# Shaping a nanobody against a LysR-type helix-turn-helix protein

This site asked a binder to cover exposed hydrophobic and aromatic side chains while accommodating the charged and polar groups among them. The target was an HTH LysR-type domain-containing protein from Clostridium, possibly a single domain of it, and the binder was a 117-residue nanobody. Every structure here was computed, and each effect on binding came from a calculation rather than an experiment.

Target sequence: MTLQQLKYVIEVAERGSMSVAAKSLFIAQPSLSNAIKELEKEIKINIFIRSNKGIRISSEGREFLGYAKQVIKQVLKIWYKPRI

Starting nanobody: QVQLQESGGGLVEAGGSLRLSCLGSGLISAIFNAGWFRQAPGKEREFVASIILSSGTTNYADSVKGRFTISRDNAKNTVYLQMSSLKPEDTAVYYCAGTWIDPDKVWGQGTQVTVSS

Numbering runs sequentially along each chain, without an antibody scheme. The site comprised a target loop (Phe26, Ile27, Ala28) and helical surfaces that included Leu3, Lys7, Tyr8, Leu25, Leu76, Trp79 and Tyr80. Each mutant was made from, and compared with, the working design, meaning the best nanobody up to that point.

## CDR3 and the helix bearing Tyr80

The first mutant had tyrosine in place of Trp100, which lay against the target's Tyr80, and methionine in place of Ile101, which touched the target's Ile72, Leu76 and Trp79. The modelled interaction stayed about the same, and neither substitution was kept. Tyr100 hydrogen-bonded to Tyr80, while Met101 retained the old contacts and also reached the target's Leu3. An aromatic ring and a hydrophobic neighbor remained, which may explain the even trade.

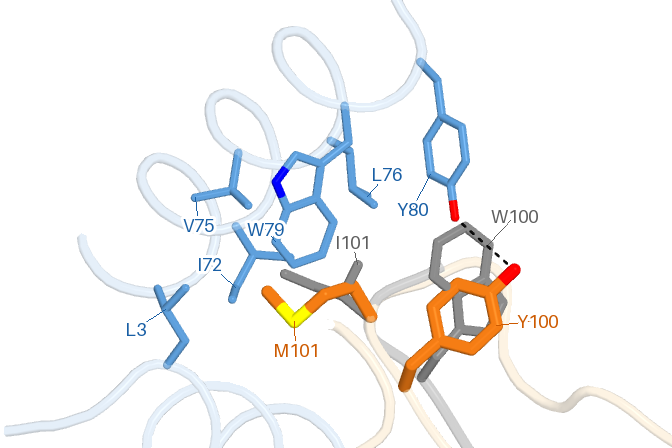
Tyrosine in place of Trp100 and methionine in place of Ile101 near the target's Leu76, Trp79 and Tyr80, with old side chains gray, new ones orange and target residues blue. In every panel, a dashed line is a polar contact in that particular model; a bond that most other predictions lack is treated as absent in the text.

Aspartate in place of Trp100 changed only the residue facing the target's Tyr80. This was expected to hurt binding, and the mutant could not be placed reliably on the target. A short, charged side chain probably could not supply the broad surface that tryptophan or tyrosine offered.

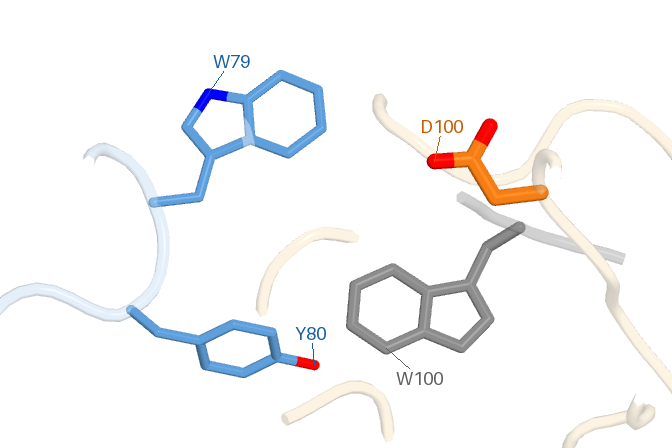
Aspartate in place of Trp100, overlaid on the earlier pose, with the target's Trp79 and Tyr80.

## Around the target's loop

Methionine in place of Gly35, which grazed the target's Phe26, came with isoleucine in place of Asn59, at the edge of the target's Ile27 and Ala28. The modelled interaction got weaker. No dependable pose emerged; methionine may have needed room that glycine left free, though either substitution could have been responsible.

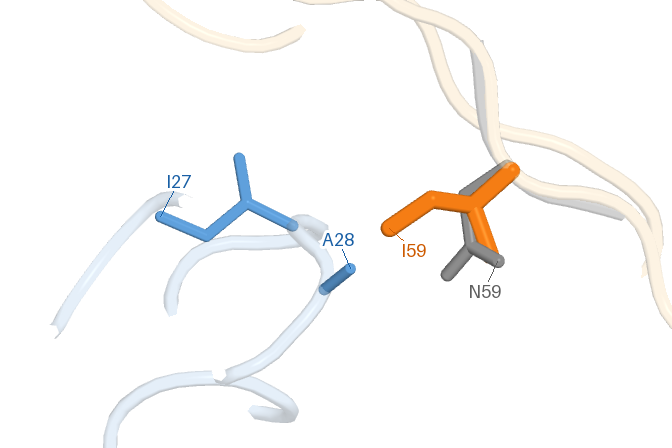
Isoleucine in place of Asn59, overlaid on the earlier pose, with the target's Ile27 and Ala28.

The next mutant carried phenylalanine in place of Ile52, a CDR2 residue resting on the target's Ile27. Predicted binding weakened, and the arrangement of the complex became uncertain. Both side chains are hydrophobic, so the ring's size or shape was the likelier difficulty.

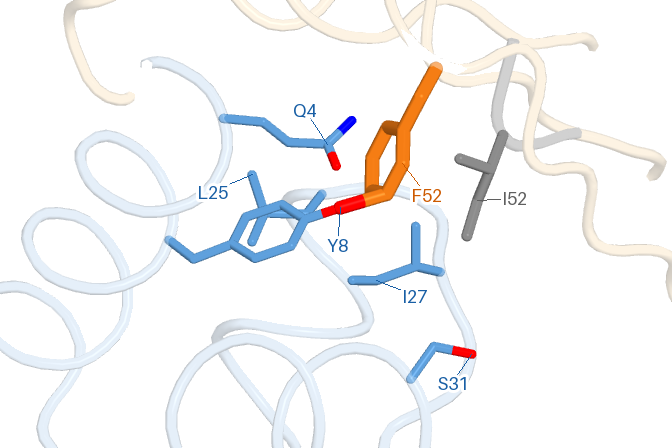
Phenylalanine in place of Ile52 among the target's Gln4, Tyr8, Leu25, Ile27 and Ser31.

## The hydrophobic stretch of CDR3 and its neighbors

Three substitutions came together: leucine in place of Phe32, which covered the target's Leu3, Gln4 and Lys7; leucine in place of Ile101, against the target's Ile72, Leu76 and Trp79; and glutamate in place of Asp102, also beside Leu76. The modelled interaction was essentially unchanged, so the working design stood. Leu32 touched only Lys7. Leu101 lost Leu76 but gained contact with Lys7, including a backbone hydrogen bond, and Glu102 stayed against Leu76. Gains and losses may have cancelled.

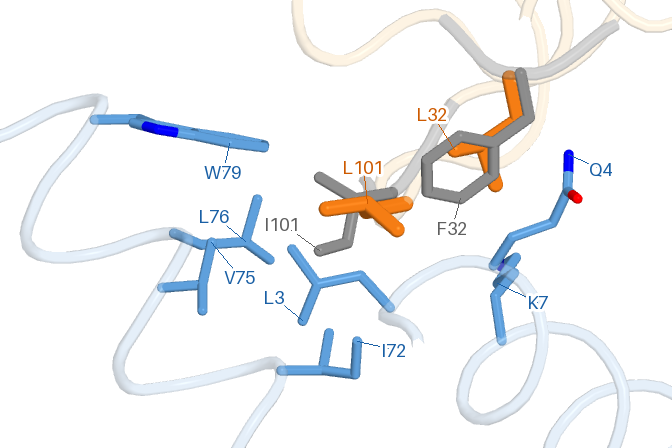
Leucine in place of both Phe32 and Ile101, with the target's Leu3, Gln4, Lys7, Ile72, Leu76 and Trp79.

Leucine in place of Ile101, at the same helical patch, was then paired with isoleucine in place of Thr99, which touched the target's Leu25 and Phe26. The modelled interaction got stronger, and this mutant became the working design. Ile99 kept both partners, while Leu101 added the target's Val75 to Ile72, Leu76 and Trp79. Removing a hydroxyl from a greasy contact and covering more helix could each have contributed.

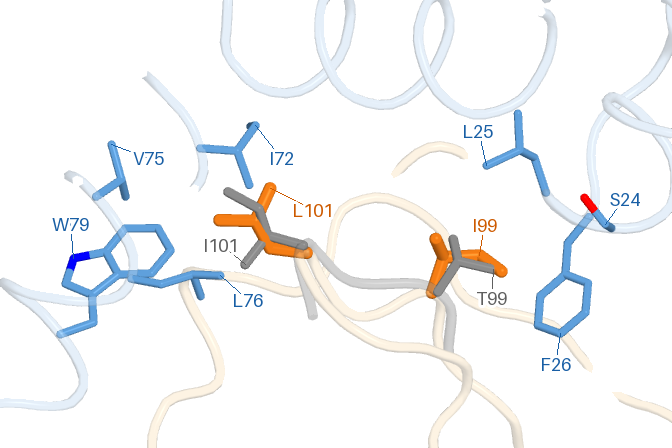
Isoleucine in place of Thr99 and leucine in place of Ile101, with the target's Leu25, Phe26, Ile72, Val75, Leu76 and Trp79.

Valine in place of the new Ile99 shortened the side chain against the target's Leu25 and Phe26 by one carbon. It was expected to help binding and was carried forward. Val99 held the same partners, and the nanobody's Leu27 picked up contact with the target's Tyr80. Valine has threonine's shape without the hydroxyl, and it plausibly fitted a snug hydrophobic space better than isoleucine.

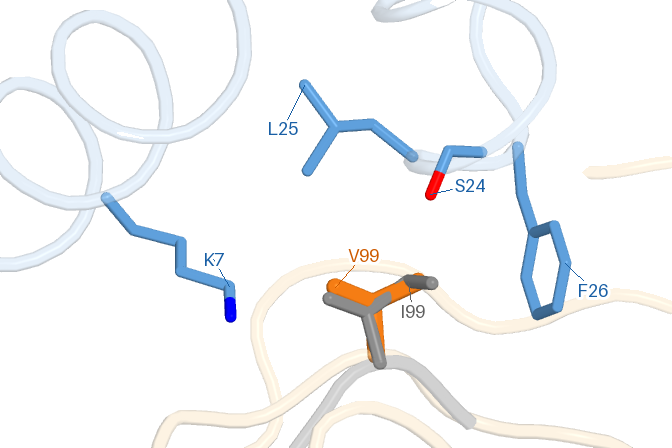
Valine in place of Ile99 beside the target's Lys7, Ser24, Leu25 and Phe26.

## Across the three CDRs

Serine in place of Gly35, at the fringe of the target's Phe26, was combined with alanine in place of Pro103, which had no steady target contact. The modelled interaction got much weaker, with no trustworthy pose. The sparse original contacts did not explain this; crowding at position 35 or a loosened CDR3 might have.

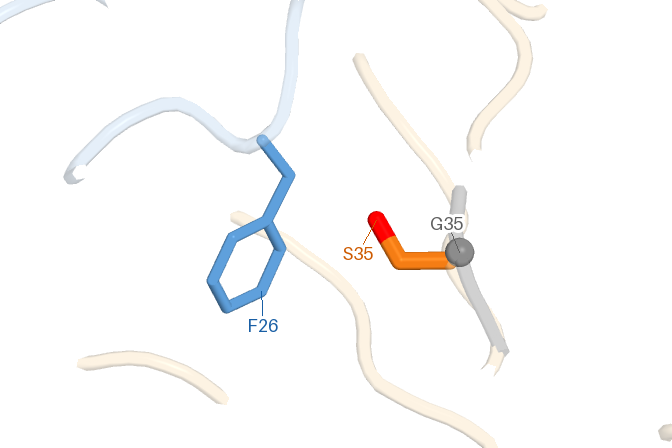
Serine in place of Gly35 near the target's Phe26.

Another mutant had proline in place of Asn33 and aspartate in place of Ala97. Asn33 had hydrogen-bonded to the target's Tyr8 and Leu25 backbone and touched its Ile27, while Ala97 met its Phe26. The pair was expected to hurt binding badly, and the model could not settle on a complex. Proline cannot make those hydrogen bonds, and aspartate would put a charge against an aromatic ring, so either might have sufficed.

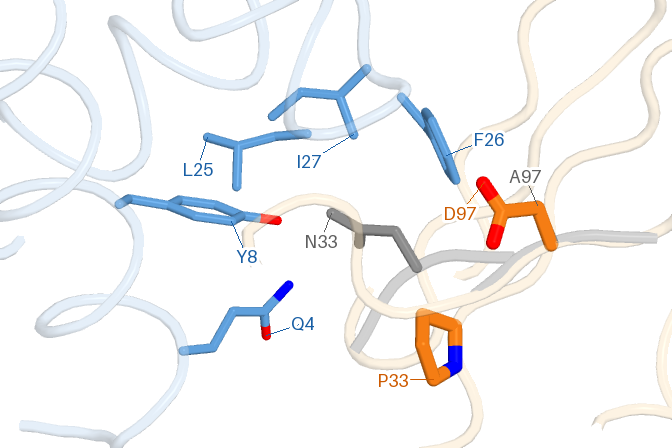
Proline in place of Asn33 and aspartate in place of Ala97, overlaid on the earlier pose, with the target's Tyr8, Leu25, Phe26 and Ile27.

Tryptophan in place of Phe32, over the target's Leu3, Gln4 and Lys7, came with threonine in place of Ile52, on the target's Ile27, and glutamate in place of Asp102, by the target's Leu76. Together they made the modelled interaction weaker. Trp32 and Glu102 kept the old partners, but Thr52 only brushed Ile27. The nanobody's Leu101 gained a backbone hydrogen bond to Lys7, while its Leu27 lost the target's Tyr80. Reduced hydrophobic coverage was a plausible cause.

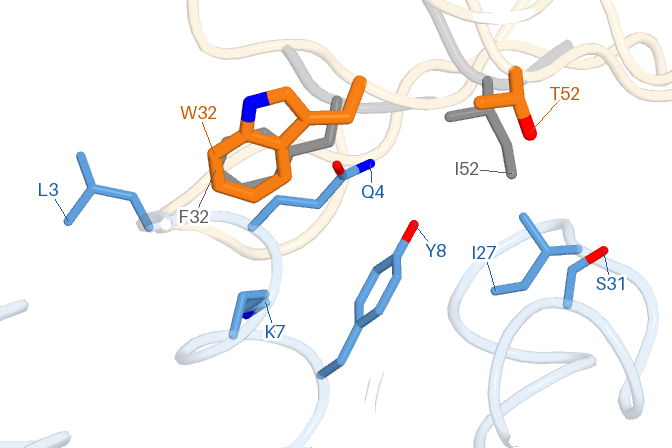
Tryptophan in place of Phe32 and threonine in place of Ile52, with the target's Leu3, Gln4, Lys7 and Ile27.

Within CDR2, leucine in place of Ile52, again on the target's Ile27, accompanied glycine in place of Ser54, which skimmed the target's Gln4. Predicted binding fell sharply, and no reliable pose remained. Leucine branches farther from the backbone than isoleucine and glycine adds flexibility, so either could have disturbed the loop.

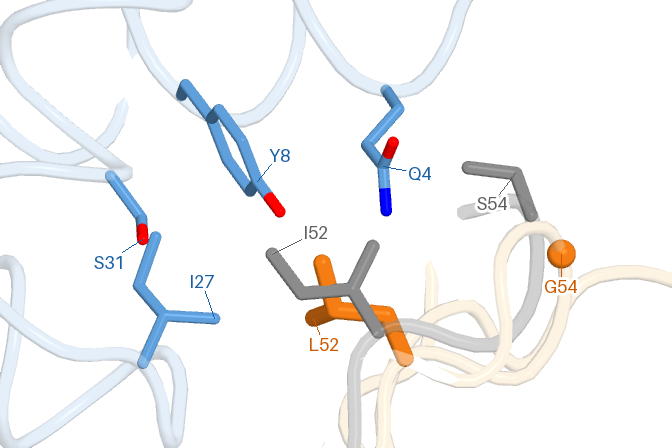
Leucine in place of Ile52 and glycine in place of Ser54, near the target's Gln4, Tyr8, Ile27 and Ser31.

Tryptophan in place of Phe32, facing the target's Leu3, Gln4 and Lys7, returned with serine in place of Gly98 and leucine in place of Asp104. Gly98 had grazed the target's Phe26; Asp104 had formed a salt bridge with its Lys7 while sitting near its like-charged Glu11. The modelled interaction was far weaker, and the placement was unresolved. Since Trp32 had been accommodated in an earlier pose, crowding at position 98 or the lost salt bridge seemed likelier causes.

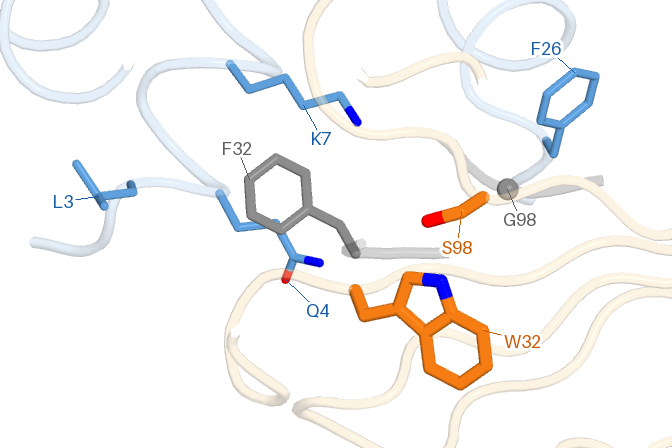
Tryptophan in place of Phe32 and serine in place of Gly98, with the target's Leu3, Gln4, Lys7 and Phe26.

One mutant changed every CDR: aspartate in place of Leu27, which leaned on the target's Trp79 and Tyr80; isoleucine in place of Ser54, just reaching the target's Gln4; and arginine in place of Pro103, which lacked a consistent partner. These were expected to hurt binding greatly, and they yielded no credible pose. A carboxylate beside two aromatic rings was one suspect, and altered loop shapes were another.

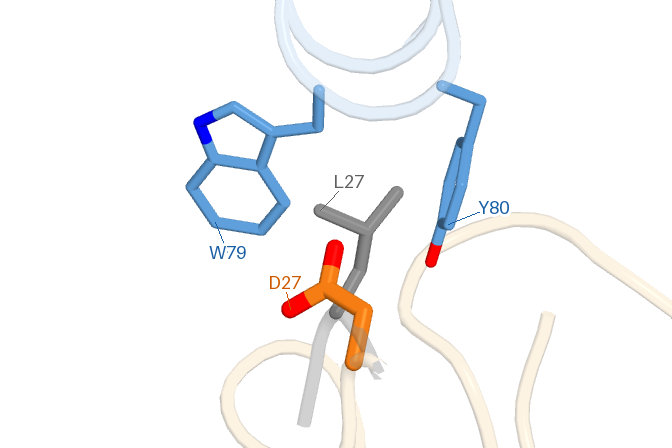
Aspartate in place of the nanobody's Leu27 beside the target's Trp79 and Tyr80.

The following mutant had proline in place of Ser29, which made no lasting target contact; arginine in place of Ala30, against the target's Trp79; and glycine in place of Asp102, against the target's Leu76. The modelled interaction got much stronger, and all three entered the working design. Pro29 still had no steady partner, Arg30 lay along Trp79, and the Gly102 backbone hydrogen-bonded to the target's Lys7. The nanobody's Trp100 gained contact with Leu76 and its Leu101 with Val75, while its Leu27 lost Trp79. Glycine may have let CDR3 settle closer, arginine can lie flat on an indole, and proline may have stiffened CDR1, but their shares could not be separated.

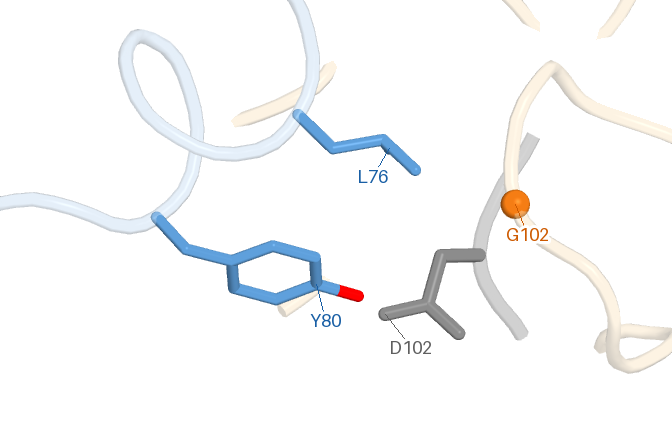
Glycine in place of Asp102 near the target's Leu76 and Tyr80.

## Phe26 and the neighboring helices

Glycine in place of Ala97 removed a methyl group that touched the target's Phe26. Predicted binding held about level, and alanine stayed. Gly97 hardly reached the ring, but the nanobody's Trp107 now contacted it, perhaps making up the difference.

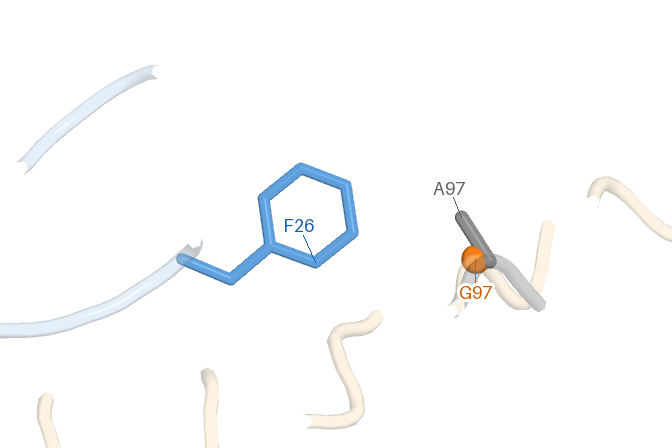
Glycine in place of Ala97 beside the target's Phe26.

Isoleucine in place of Phe32, on the target's Leu3, Gln4 and Lys7, was paired with serine in place of Lys105. That lysine had touched the target's Ser24 and Phe26, hydrogen-bonded to the Ser24 side chain and backbone, and sat near the target's positively charged Arg15. The modelled interaction showed no real change, and the pair was not adopted. Ile32 lost Leu3, and Ser105 retained only Phe26. Relief of charge repulsion may have offset the lost contacts.

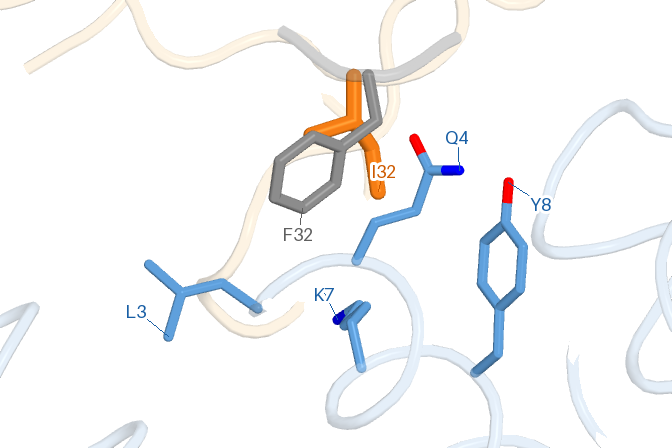
Isoleucine in place of Phe32 with the target's Leu3, Gln4, Lys7 and Tyr8.

Methionine in place of Asn59, now against the target's Ala28, came with glutamate in place of both Ala97, on the target's Phe26, and Leu101, amid the target's Leu3, Ile72, Val75, Leu76 and Trp79. The modelled interaction weakened severely, leaving the pose undetermined. Burying carboxylates in two hydrophobic patches was probably costly, though no single substitution could be blamed.

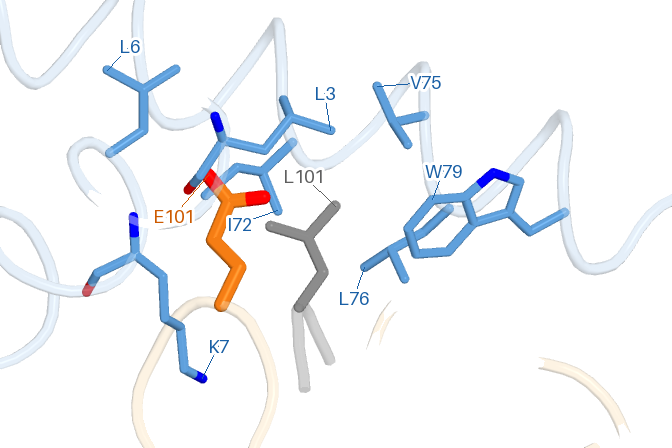
Glutamate in place of Leu101, overlaid on the earlier pose, with the target's Leu3, Ile72, Val75, Leu76 and Trp79.

Threonine in place of Gly98, marginally in contact with the target's Phe26, accompanied alanine in place of Val99, against the target's Leu25 and Phe26. This was expected to hurt binding substantially, and no convincing complex was predicted. Threonine may have crowded position 98, or alanine may have underfilled the space next to it.

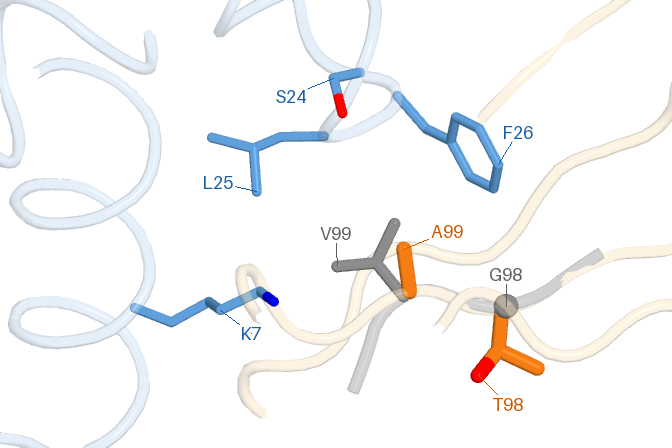
Threonine in place of Gly98 and alanine in place of Val99, overlaid on the earlier pose, with the target's Ser24, Leu25 and Phe26.

Leucine in place of Val99 enlarged the side chain facing the target's Leu25 and Phe26. The modelled interaction got weaker, so valine remained. Leu99 kept both partners, but the nanobody's Phe32, Asn33 and Lys105 lost their packing against the target's Lys7, Ile27 and Ser24, respectively. The extra bulk apparently propped the surfaces apart, consistent with valine's advantage over isoleucine.

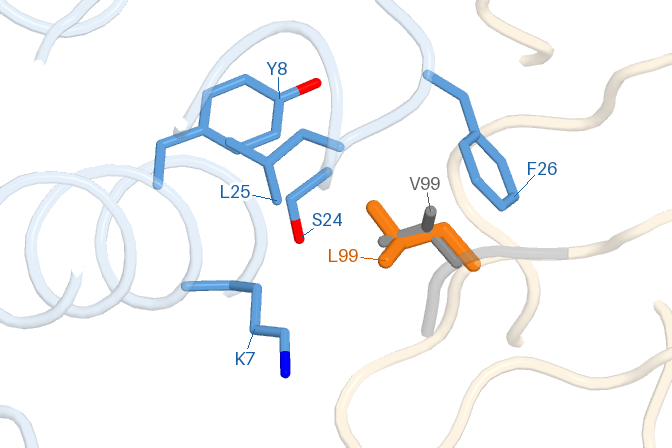
Leucine in place of Val99 with the target's Lys7, Tyr8, Ser24, Leu25 and Phe26.

## What the target wants from a binder

The best design overall carried Pro29, Arg30, Val99, Leu101 and Gly102. Its modelled interaction was much stronger than that of the starting nanobody, and its interface was predicted with confidence.

Final nanobody: QVQLQESGGGLVEAGGSLRLSCLGSGLIPRIFNAGWFRQAPGKEREFVASIILSSGTTNYADSVKGRFTISRDNAKNTVYLQMSSLKPEDTAVYYCAGVWLGPDKVWGQGTQVTVSS

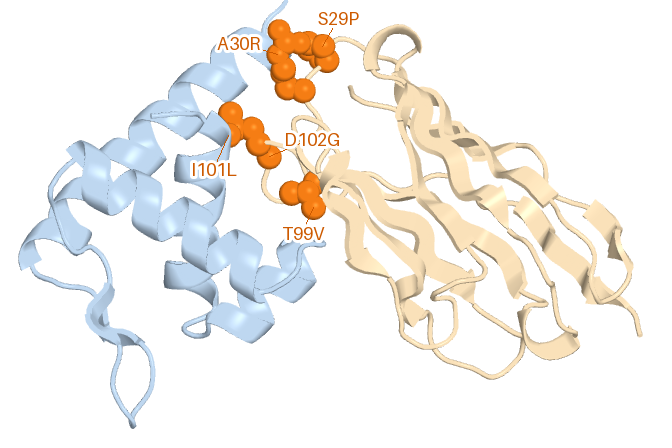
The final complex, with the target pale blue, the nanobody pale orange and the side chains that differ from the start as orange spheres.

At the target's Leu25 and Phe26, the predictions favored a compact hydrophobic residue in nanobody position 99, with valine ahead of isoleucine and leucine. The nanobody's Phe37 and a small residue at 97 also bordered Phe26. Its Ser50 and Asn33 supplied hydrogen bonds to the target's backbone and, for Asn33, to Tyr8, while its Ile52 covered the target's Ile27.

On the target's helices, the predictions favored an aromatic residue at nanobody position 100, against Leu76, Trp79 and Tyr80, and a hydrophobic one such as leucine at 101, spanning Leu3, Ile72, Val75, Leu76 and Trp79. Pro29, Arg30 and Gly102 were favored as a group, with Arg30 on the target's Trp79 and Gly102 bonding to its Lys7. Positions 32 and 105 appeared more forgiving.

The predictions argued against acidic side chains facing the hydrophobic patches and against extra bulk at 52 or 99. Every mutant that replaced the nanobody's Gly35, Gly98, Ser54 or Pro103 was also predicted to bind more weakly. Those substitutions never came alone, but they suggested caution even with residues that made little contact with the target.